# Side-chain substitutions in a minibinder against a bacterial PilZ domain

How can a small protein satisfy a surface that mixes exposed backbone, greasy side chains and charged groups? The site on this bacterial PilZ domain-containing protein poses that problem. A strand edge offers hydrogen bonds, aromatic and aliphatic residues offer nonpolar surface, and histidine and arginine need suitable partners if they are covered.

Target sequence: MIDRTAVGFINTRRANRIDWDRPVSIVSPVLVSGHSINVSATGILVSLPRDPFLQVGTRVALAIPHMDGHATLTVRGNVVRVEHSPDDVLVAINLA

Starting binder, 63 residues: HNQTIELTEDGAEIIVKVSAPFLSKKKAKKAKKTFRKLKKKGDKKKIREFALDLFIYSNLAAQ

A model of the two together, with the target as the first chain:
Amino acid sequence: MIDRTAVGFINTRRANRIDWDRPVSIVSPVLVSGHSINVSATGILVSLPRDPFLQVGTRVALAIPHMDGHATLTVRGNVVRVEHSPDDVLVAINLA
Amino acid sequence: HNQTIELTEDGAEIIVKVSAPFLSKKKAKKAKKTFRKLKKKGDKKKIREFALDLFIYSNLAAQ
């Protein structure tokens, strides 16, 4: 899927967001677990099963476990969009 | 040995190490060279972007 770049593994532009379905958790300022929808080097969209009550601009910490089960990445970002639906809450996070 | 990695300069180095087994020898060498280059420039934004990109890729490769 991701084999074309000479230096990068996934391009950092918005056009280079990839569909990526992994368990993720917001771990600060609240603890809510869900899953990713798509990701790039600068942003991630997550689906949560319940409302985290996060405002746009809120600084969050996101935990993303590696598929291998041995490492978890904690990355910080800020909420840029929250979309509520009957099935889930979508939270777009800018990674800085 | 579960470890938690922050997306910092030090964390990026750890990401290179834990990602290497999921890369070809050629890509692993290139990733290490690229990281050293970015570290010398001190471009924190590029380091973070590179490390996150590598973490995502290695996760997909492990699937």

The binder pairs a short strand with the target backbone at His70, Thr72 and Thr74, and lays its third helix across target Phe9, Trp20, Val39 and His66. All structures and binding effects here are computational predictions, with no experiment behind them. Each variant is built on, and compared with, the best design so far, called the template. Substitutions always refer to the binder.

## p.Leu7Gly

The p.Leu7Gly variant brings a large predicted loss, with no reliable bound arrangement. In the template, binder Leu7 lies just past the strand, rests against target Leu73 and Val75, and forms a backbone hydrogen bond with target Thr74. Glycine keeps the atoms for that bond but removes the nonpolar side chain and loosens the backbone, either of which could unsettle the strand pairing.

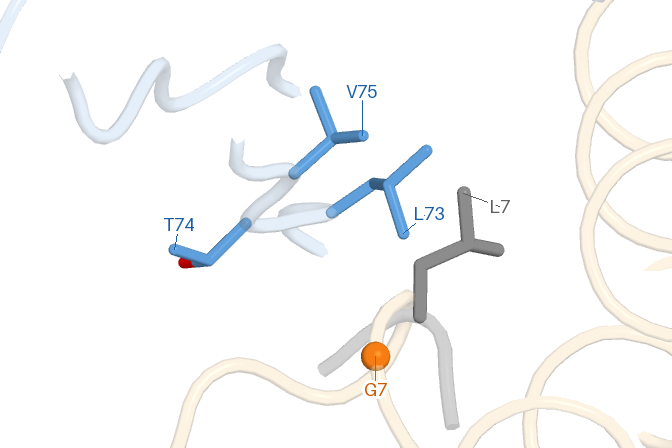
The p.Leu7Gly substitution overlaid on the template pose near target Leu73, Thr74 and Val75, with the old side chain gray, the new one orange and target residues blue. These views use one predicted model apiece and draw its polar contacts as dashes; only those that persist from model to model count as bonds in the text.

## p.Leu7Ile/p.Lys27Tyr/p.Ile56Lys

With p.Leu7Ile/p.Lys27Tyr/p.Ile56Lys, the binder ranks far worse and cannot be placed with confidence. Binder Ile56, in the third helix, normally sits against target Ile10, Trp20 and Val39, an unwelcoming setting for a lysine charge. That is a plausible cause, but position 7 also changes shape, and tyrosine replaces a second-helix lysine that grazes target Phe9.

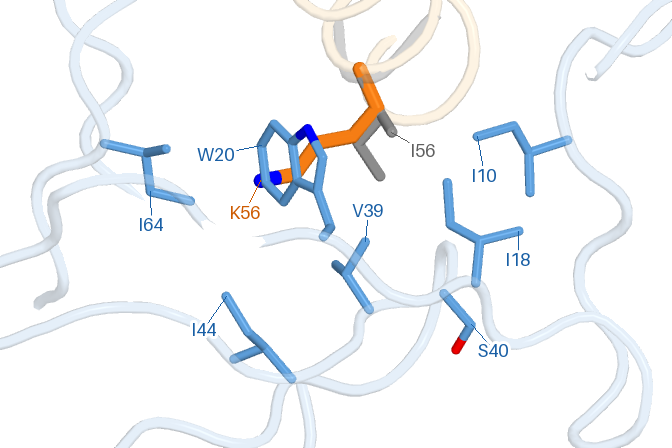
The p.Ile56Lys substitution overlaid on the template pose near target Ile10, Trp20 and Val39.

## p.Phe55Leu/p.Ile56Leu/p.Asn59Tyr

The combination p.Phe55Leu/p.Ile56Leu/p.Asn59Tyr underperforms badly in silico, leaving its position uncertain. All three sites face the target from the third helix. Binder Phe55 contacts target Ile64, His66 and Leu73, while binder Asn59 lies against target Trp20 and hydrogen-bonds to target Arg22 and the Met67 backbone. The leucines preserve hydrophobicity but alter shape, and tyrosine probably cannot reproduce the short amide's bonds.

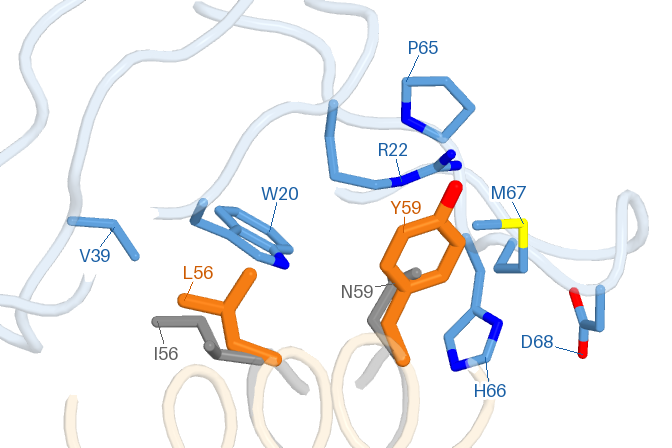
The p.Asn59Tyr and p.Ile56Leu substitutions overlaid on the template pose near target Trp20, Arg22, Val39 and Met67.

## p.Lys30Arg/p.Ala31Ile/p.Asn59Gln

For p.Lys30Arg/p.Ala31Ile/p.Asn59Gln, predicted binding is sharply reduced, and no dependable complex emerges. In the binder's second helix, Lys30 has no lasting target contact, whereas Ala31 touches target Phe9 and may leave little room for isoleucine. Glutamine retains the amide at position 59, but its extra carbon could push that group past its partners. These effects cannot be separated.

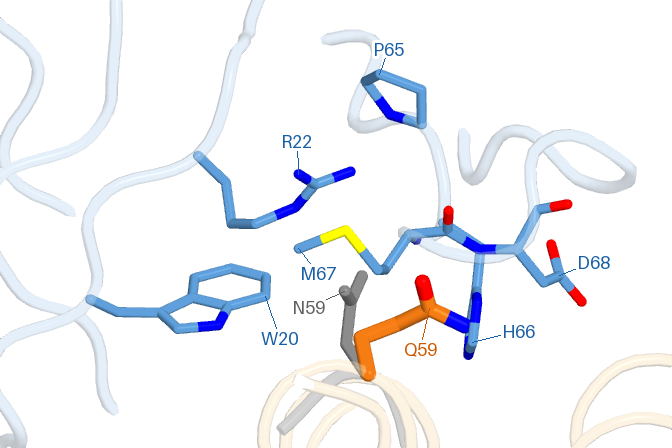
The p.Asn59Gln substitution overlaid on the template pose near target Trp20, Arg22, His66 and Met67.

## p.Lys27Glu/p.Lys37Arg

The pair p.Lys27Glu/p.Lys37Arg is far inferior by the score and has no well-defined placement. Both sites lie in the binder's second helix, where Lys27 only brushes target Phe9 and Lys37 makes no persistent contact. Charge reversal is the more drastic change, but these sparse contacts do not explain the result.

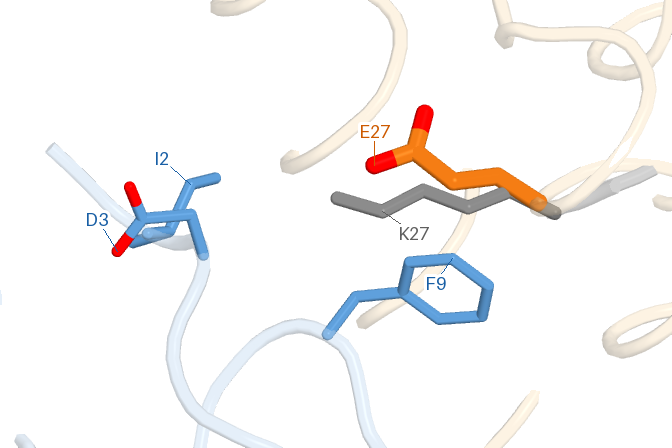
The p.Lys27Glu substitution overlaid on the template pose near target Ile2, Asp3 and Phe9.

## p.Lys27Ala/p.Glu49Leu

The p.Lys27Ala/p.Glu49Leu variant also ranks much worse, without a trustworthy pose. It removes two charges from the rim of the interface, including binder Glu49, which skims target Ala41 and Thr42 from the third helix. The contacts offer no clear cause. Every variant altering Lys27 has fared poorly, but none changes it alone.

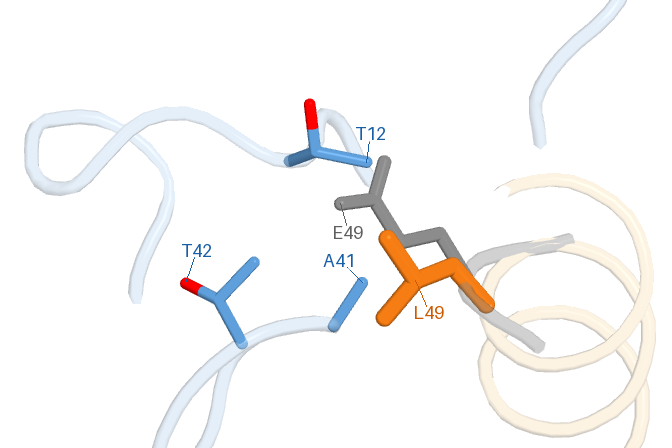
The p.Glu49Leu substitution overlaid on the template pose near target Thr12, Ala41 and Thr42.

## p.Ile56Ala

On its own, p.Ile56Ala causes a large predicted loss. Alanine still touches target Trp20 but no longer reaches target Ile10 or Val39. Nearby, binder Phe55 picks up target Trp20, and binder Asn59 gains a hydrogen bond to target His66 while losing its packing against Met67. These adjustments do not compensate, suggesting that position 56 needs enough nonpolar volume to fill its hydrophobic patch.

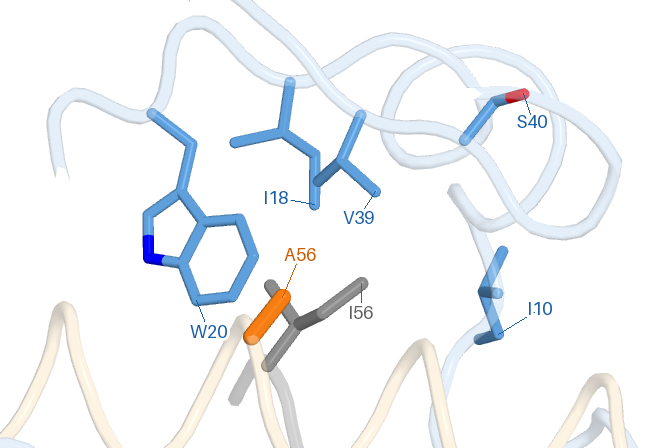
The p.Ile56Ala substitution beside target Ile10, Trp20 and Val39.

## p.Glu6Arg/p.Lys30Arg/p.Glu49Tyr

Combining p.Glu6Arg/p.Lys30Arg/p.Glu49Tyr gives a design that underperforms by a wide margin and docks unconvincingly. Binder Glu6 sits in the paired strand against target Thr74. Arginine there would bring positive charge toward nearby target Arg76, so repulsion is possible. The added ring at position 49 and the conservative change at position 30 prevent a firm assignment.

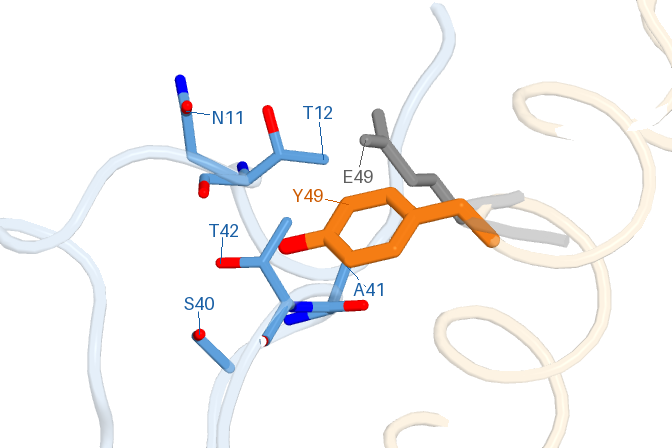
The p.Glu49Tyr substitution overlaid on the template pose near target Thr12, Ala41 and Thr42.

## p.Ile14Glu/p.Lys37Arg

With p.Ile14Glu/p.Lys37Arg, predicted binding is improved, and this becomes the template. Neither binder position, 14 in the first helix or 37 in the second, holds a steady target contact before or after. Elsewhere, binder Val18 meets target Ala71, and binder Asn59 stops packing against target Met67. An indirect effect on the binder's helices is conceivable, though the contacts do not establish one. Arg37 also appeared in the much poorer variant with Glu27, a reminder that a combination says little about each member.

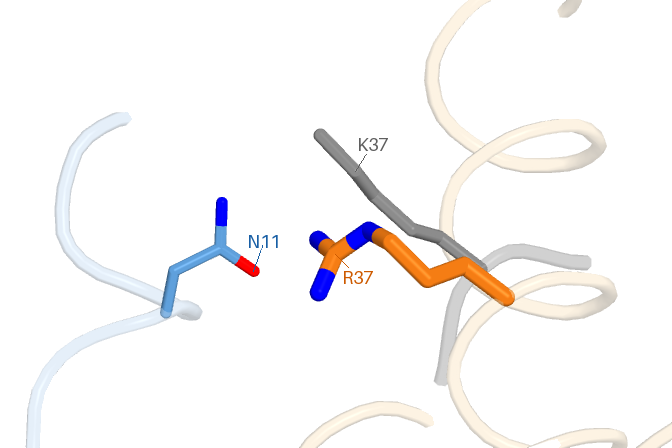
The p.Lys37Arg substitution with target Asn11.

## p.Val18Ala/p.Leu54Glu/p.Ile56Val

The p.Val18Ala/p.Leu54Glu/p.Ile56Val variant ranks far below the new template. Binder Ala18 loses the contact with target Ala71, Glu54 gains a hydrogen bond to target His66, and Val56 still touches target Trp20 and Val39. The binder shifts, separating its Leu52 from target Ala41 and its Leu60 from target Ile18. One new hydrogen bond apparently cannot offset thinner nonpolar packing.

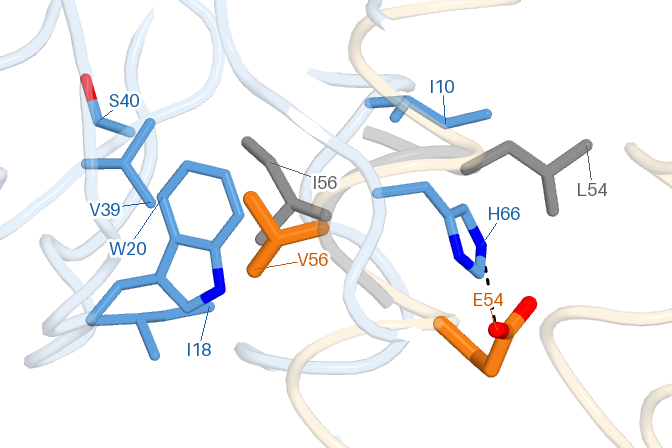
The p.Ile56Val and p.Leu54Glu substitutions with target Trp20, Val39 and His66.

## p.His1Gln/p.Leu7Phe/p.Ile15Phe

A steep predicted loss follows p.His1Gln/p.Leu7Phe/p.Ile15Phe, and the binding mode is unresolved. Binder Leu7 and first-helix Ile15 both lean on target Leu73, so two rigid rings may overcrowd this spot. Binder His1 makes only glancing contact with target His70 and Ala71, making it a less obvious suspect.

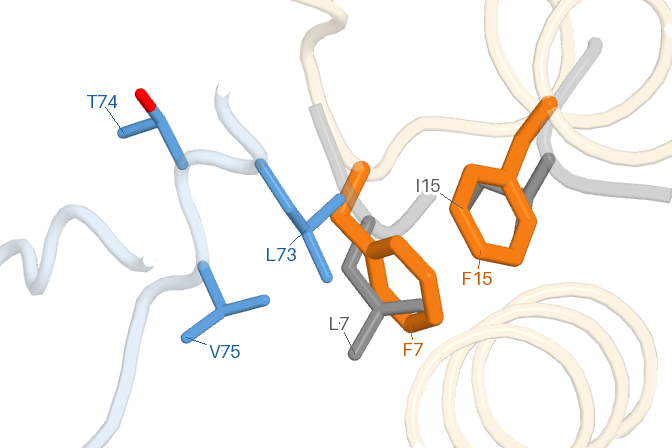
The p.Leu7Phe and p.Ile15Phe substitutions overlaid on the template pose near target Leu73, Thr74 and Val75.

## p.Phe22Leu/p.Leu52Ile/p.Asn59Phe

By the score, p.Phe22Leu/p.Leu52Ile/p.Asn59Phe is greatly inferior, with no credible docking. Binder Phe22, in the first helix, covers target His66 and Asp68, and binder Leu52 touches target Ala41. Both contacts face a change of shape. Phenylalanine at position 59 also lacks the polar atoms that bond to target Arg22 and the Met67 backbone, which probably contributes.

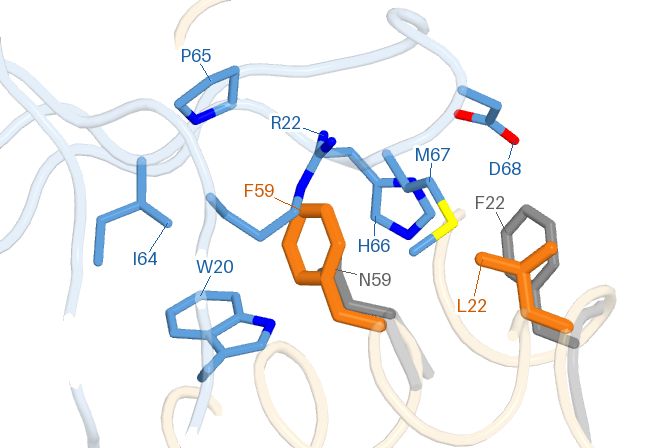
The p.Asn59Phe and p.Phe22Leu substitutions overlaid on the template pose near target Trp20, Arg22, His66 and Asp68.

## p.Glu6Met

The single substitution p.Glu6Met ranks worse. In this template, binder Glu6 forms a salt bridge with target Arg76, which methionine exchanges for packing on target Thr74. Binder Asp53 gains contact with target Phe9, while binder Val18 leaves target Ala71. The comparison suggests that an acid suits this strand position better than a neutral chain of similar length.

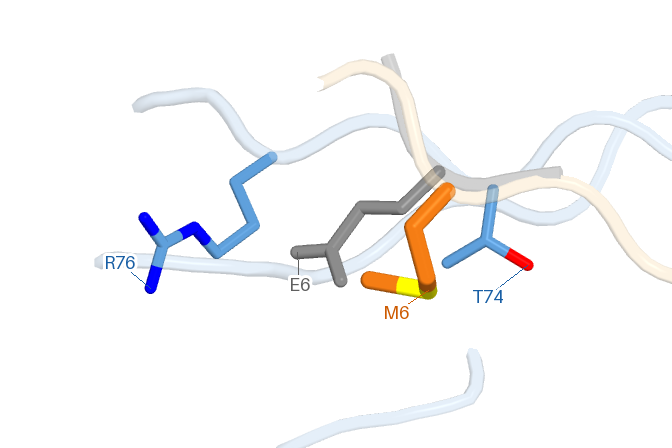
The p.Glu6Met substitution beside target Thr74 and Arg76.

## p.Ser58Thr/p.Asn59Ala

Under p.Ser58Thr/p.Asn59Ala, predicted binding is heavily reduced and the placement becomes doubtful. Binder Ser58 hydrogen-bonds to target His66. Threonine keeps the hydroxyl but adds a branch that helices accommodate less readily, while alanine removes the neighboring amide altogether. Large and small replacements for Asn59 have now accompanied losses, consistent with a precise polar fit, although none is tested alone.

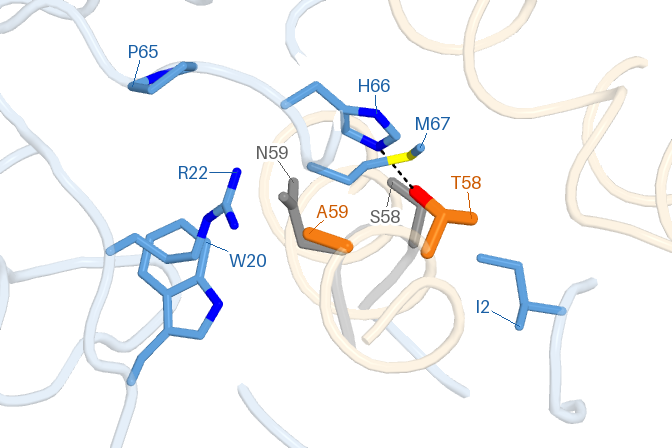
The p.Asn59Ala and p.Ser58Thr substitutions overlaid on the template pose near target Trp20, Arg22, His66 and Met67.

## p.Glu6Arg/p.Phe22Leu

The pair p.Glu6Arg/p.Phe22Leu underperforms severely in silico and yields no convincing complex. Arginine replaces the salt-bridge partner of target Arg76 with a like charge, and leucine removes the ring lying on target His66 and Asp68. Both substitutions have appeared in other poor variants, and either could be responsible.

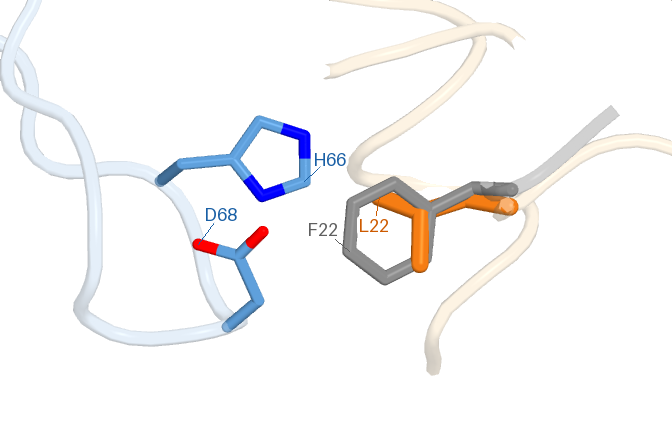
The p.Phe22Leu substitution overlaid on the template pose near target His66 and Asp68.

## p.Glu49Arg/p.Asp53Asn/p.Phe55Trp

The combination p.Glu49Arg/p.Asp53Asn/p.Phe55Trp outperforms the template in silico and replaces it. Binder Trp55 keeps target His66 and Leu73, gives up Ile64, and reaches Ala71 and Thr72. Binder Arg49 trades packing on target Ala41 for light contacts that include Thr12 and Arg13, while binder Asn53 stays peripheral.

Elsewhere, binder Arg48 gains a hydrogen bond to the target Arg76 backbone, and binder Ile5 and Ile56 meet target Leu73 and Ser40, respectively. Binder Ile15, Val18 and Ile56 lose their respective contacts with target Leu73, Ala71 and Trp20. The broader ring may help, but two acids disappear at the same time, so credit belongs to the set.

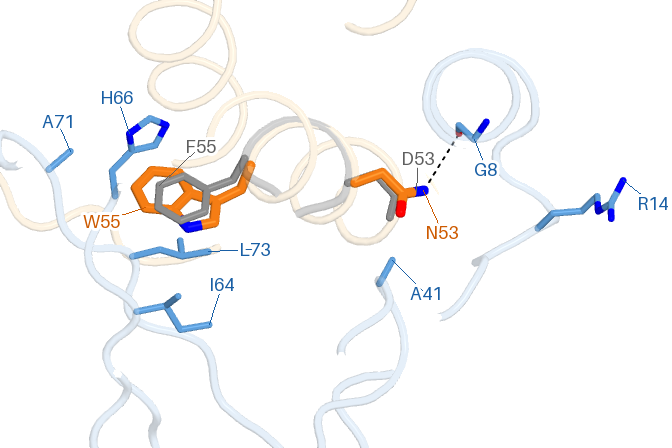
The p.Phe55Trp and p.Asp53Asn substitutions with target Arg14, Ala41, His66, Ala71 and Leu73.

## p.Arg49Tyr/p.Leu54Arg

The p.Arg49Tyr/p.Leu54Arg variant is inferior by the score. Binder Tyr49 settles against target Ala41 and Thr42, but Arg54 lacks the leucine's faint contact with target Phe9. Binder Ile15 regains target Leu73, and binder Leu52 loses target Leu95. Closer packing at position 49 may come at its neighbor's expense, or the new charge at position 54 may be unfavorable.

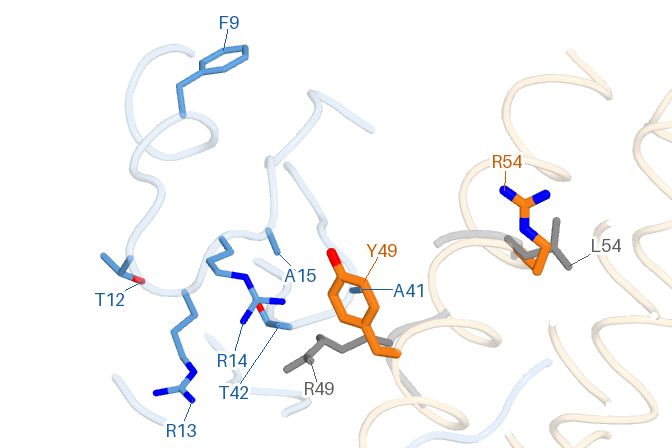
The p.Arg49Tyr and p.Leu54Arg substitutions with target Phe9, Thr12, Ala41 and Thr42.

## p.Gly11Asn

Introducing p.Gly11Asn gives a predicted gain, and the substitution is kept. Neither residue at this first-helix position steadily touches the target. Binder Ile15 takes over from binder Ile5 against target Leu73, and binder Tyr57 reaches target Ala6. The effect appears indirect, perhaps because replacing a flexible glycine steadies the helix.

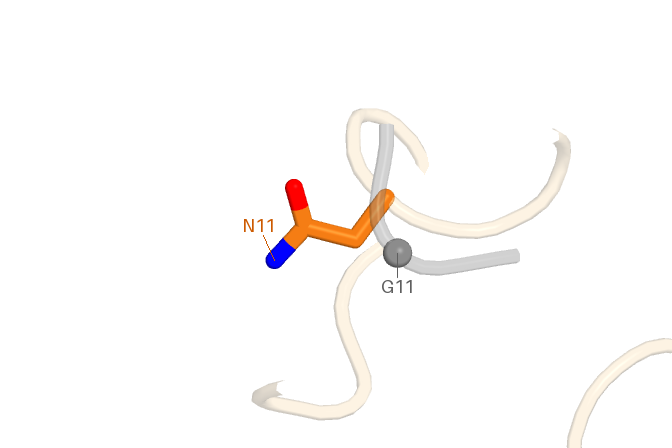
The p.Gly11Asn substitution, with no target residue close enough to be drawn.

## The resulting design

The best design carries p.Gly11Asn/p.Ile14Glu/p.Lys37Arg/p.Glu49Arg/p.Asp53Asn/p.Phe55Trp. It ranks far better than the starting binder, and its interface is predicted with confidence. In this model, binder Arg49 hydrogen-bonds to the target Thr12 backbone, and binder Ile56 again touches target Trp20. Binder Asn59 retains its bond to the target Met67 backbone but not the one to Arg22.

Final sequence: HNQTIELTEDNAEEIVKVSAPFLSKKKAKKAKKTFRRLKKKGDKKKIRRFALNLWIYSNLAAQ

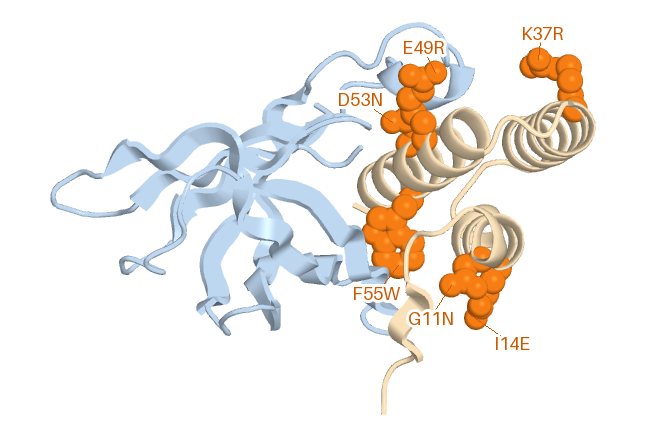
The whole final complex, with the target pale blue, the binder pale orange and side chains that differ from the start as orange spheres.

## What this target wants from a binder

The predictions favor a strand whose backbone pairs with target His70, Thr72 and Thr74. Alongside it, they favor an acid at binder position 6 opposite target Arg76, and leucine at position 7 against target Leu73 and Val75.

On the binder's third helix, they favor isoleucine at position 56 against target Trp20 and Val39, with leucines at 52, 54 and 60 extending the nonpolar face. Aromatic rings at binder positions 22 and 55 and small polar side chains at 58 and 59 surround target His66. Single substitutions support the preferences at positions 6, 7 and 56, as well as asparagine over glycine at 11, away from the interface. The others rest on combinations and modelled contacts, including tryptophan at 55 together with arginine at 49 and asparagine at 53.

The predictions argue against stripping the side chains at binder positions 7 and 56 or removing the acid at 6. More tentatively, they discourage replacing Asn59 or Lys27, placing charge at 54 or 56, and crowding target Leu73 with rings at 7 and 15.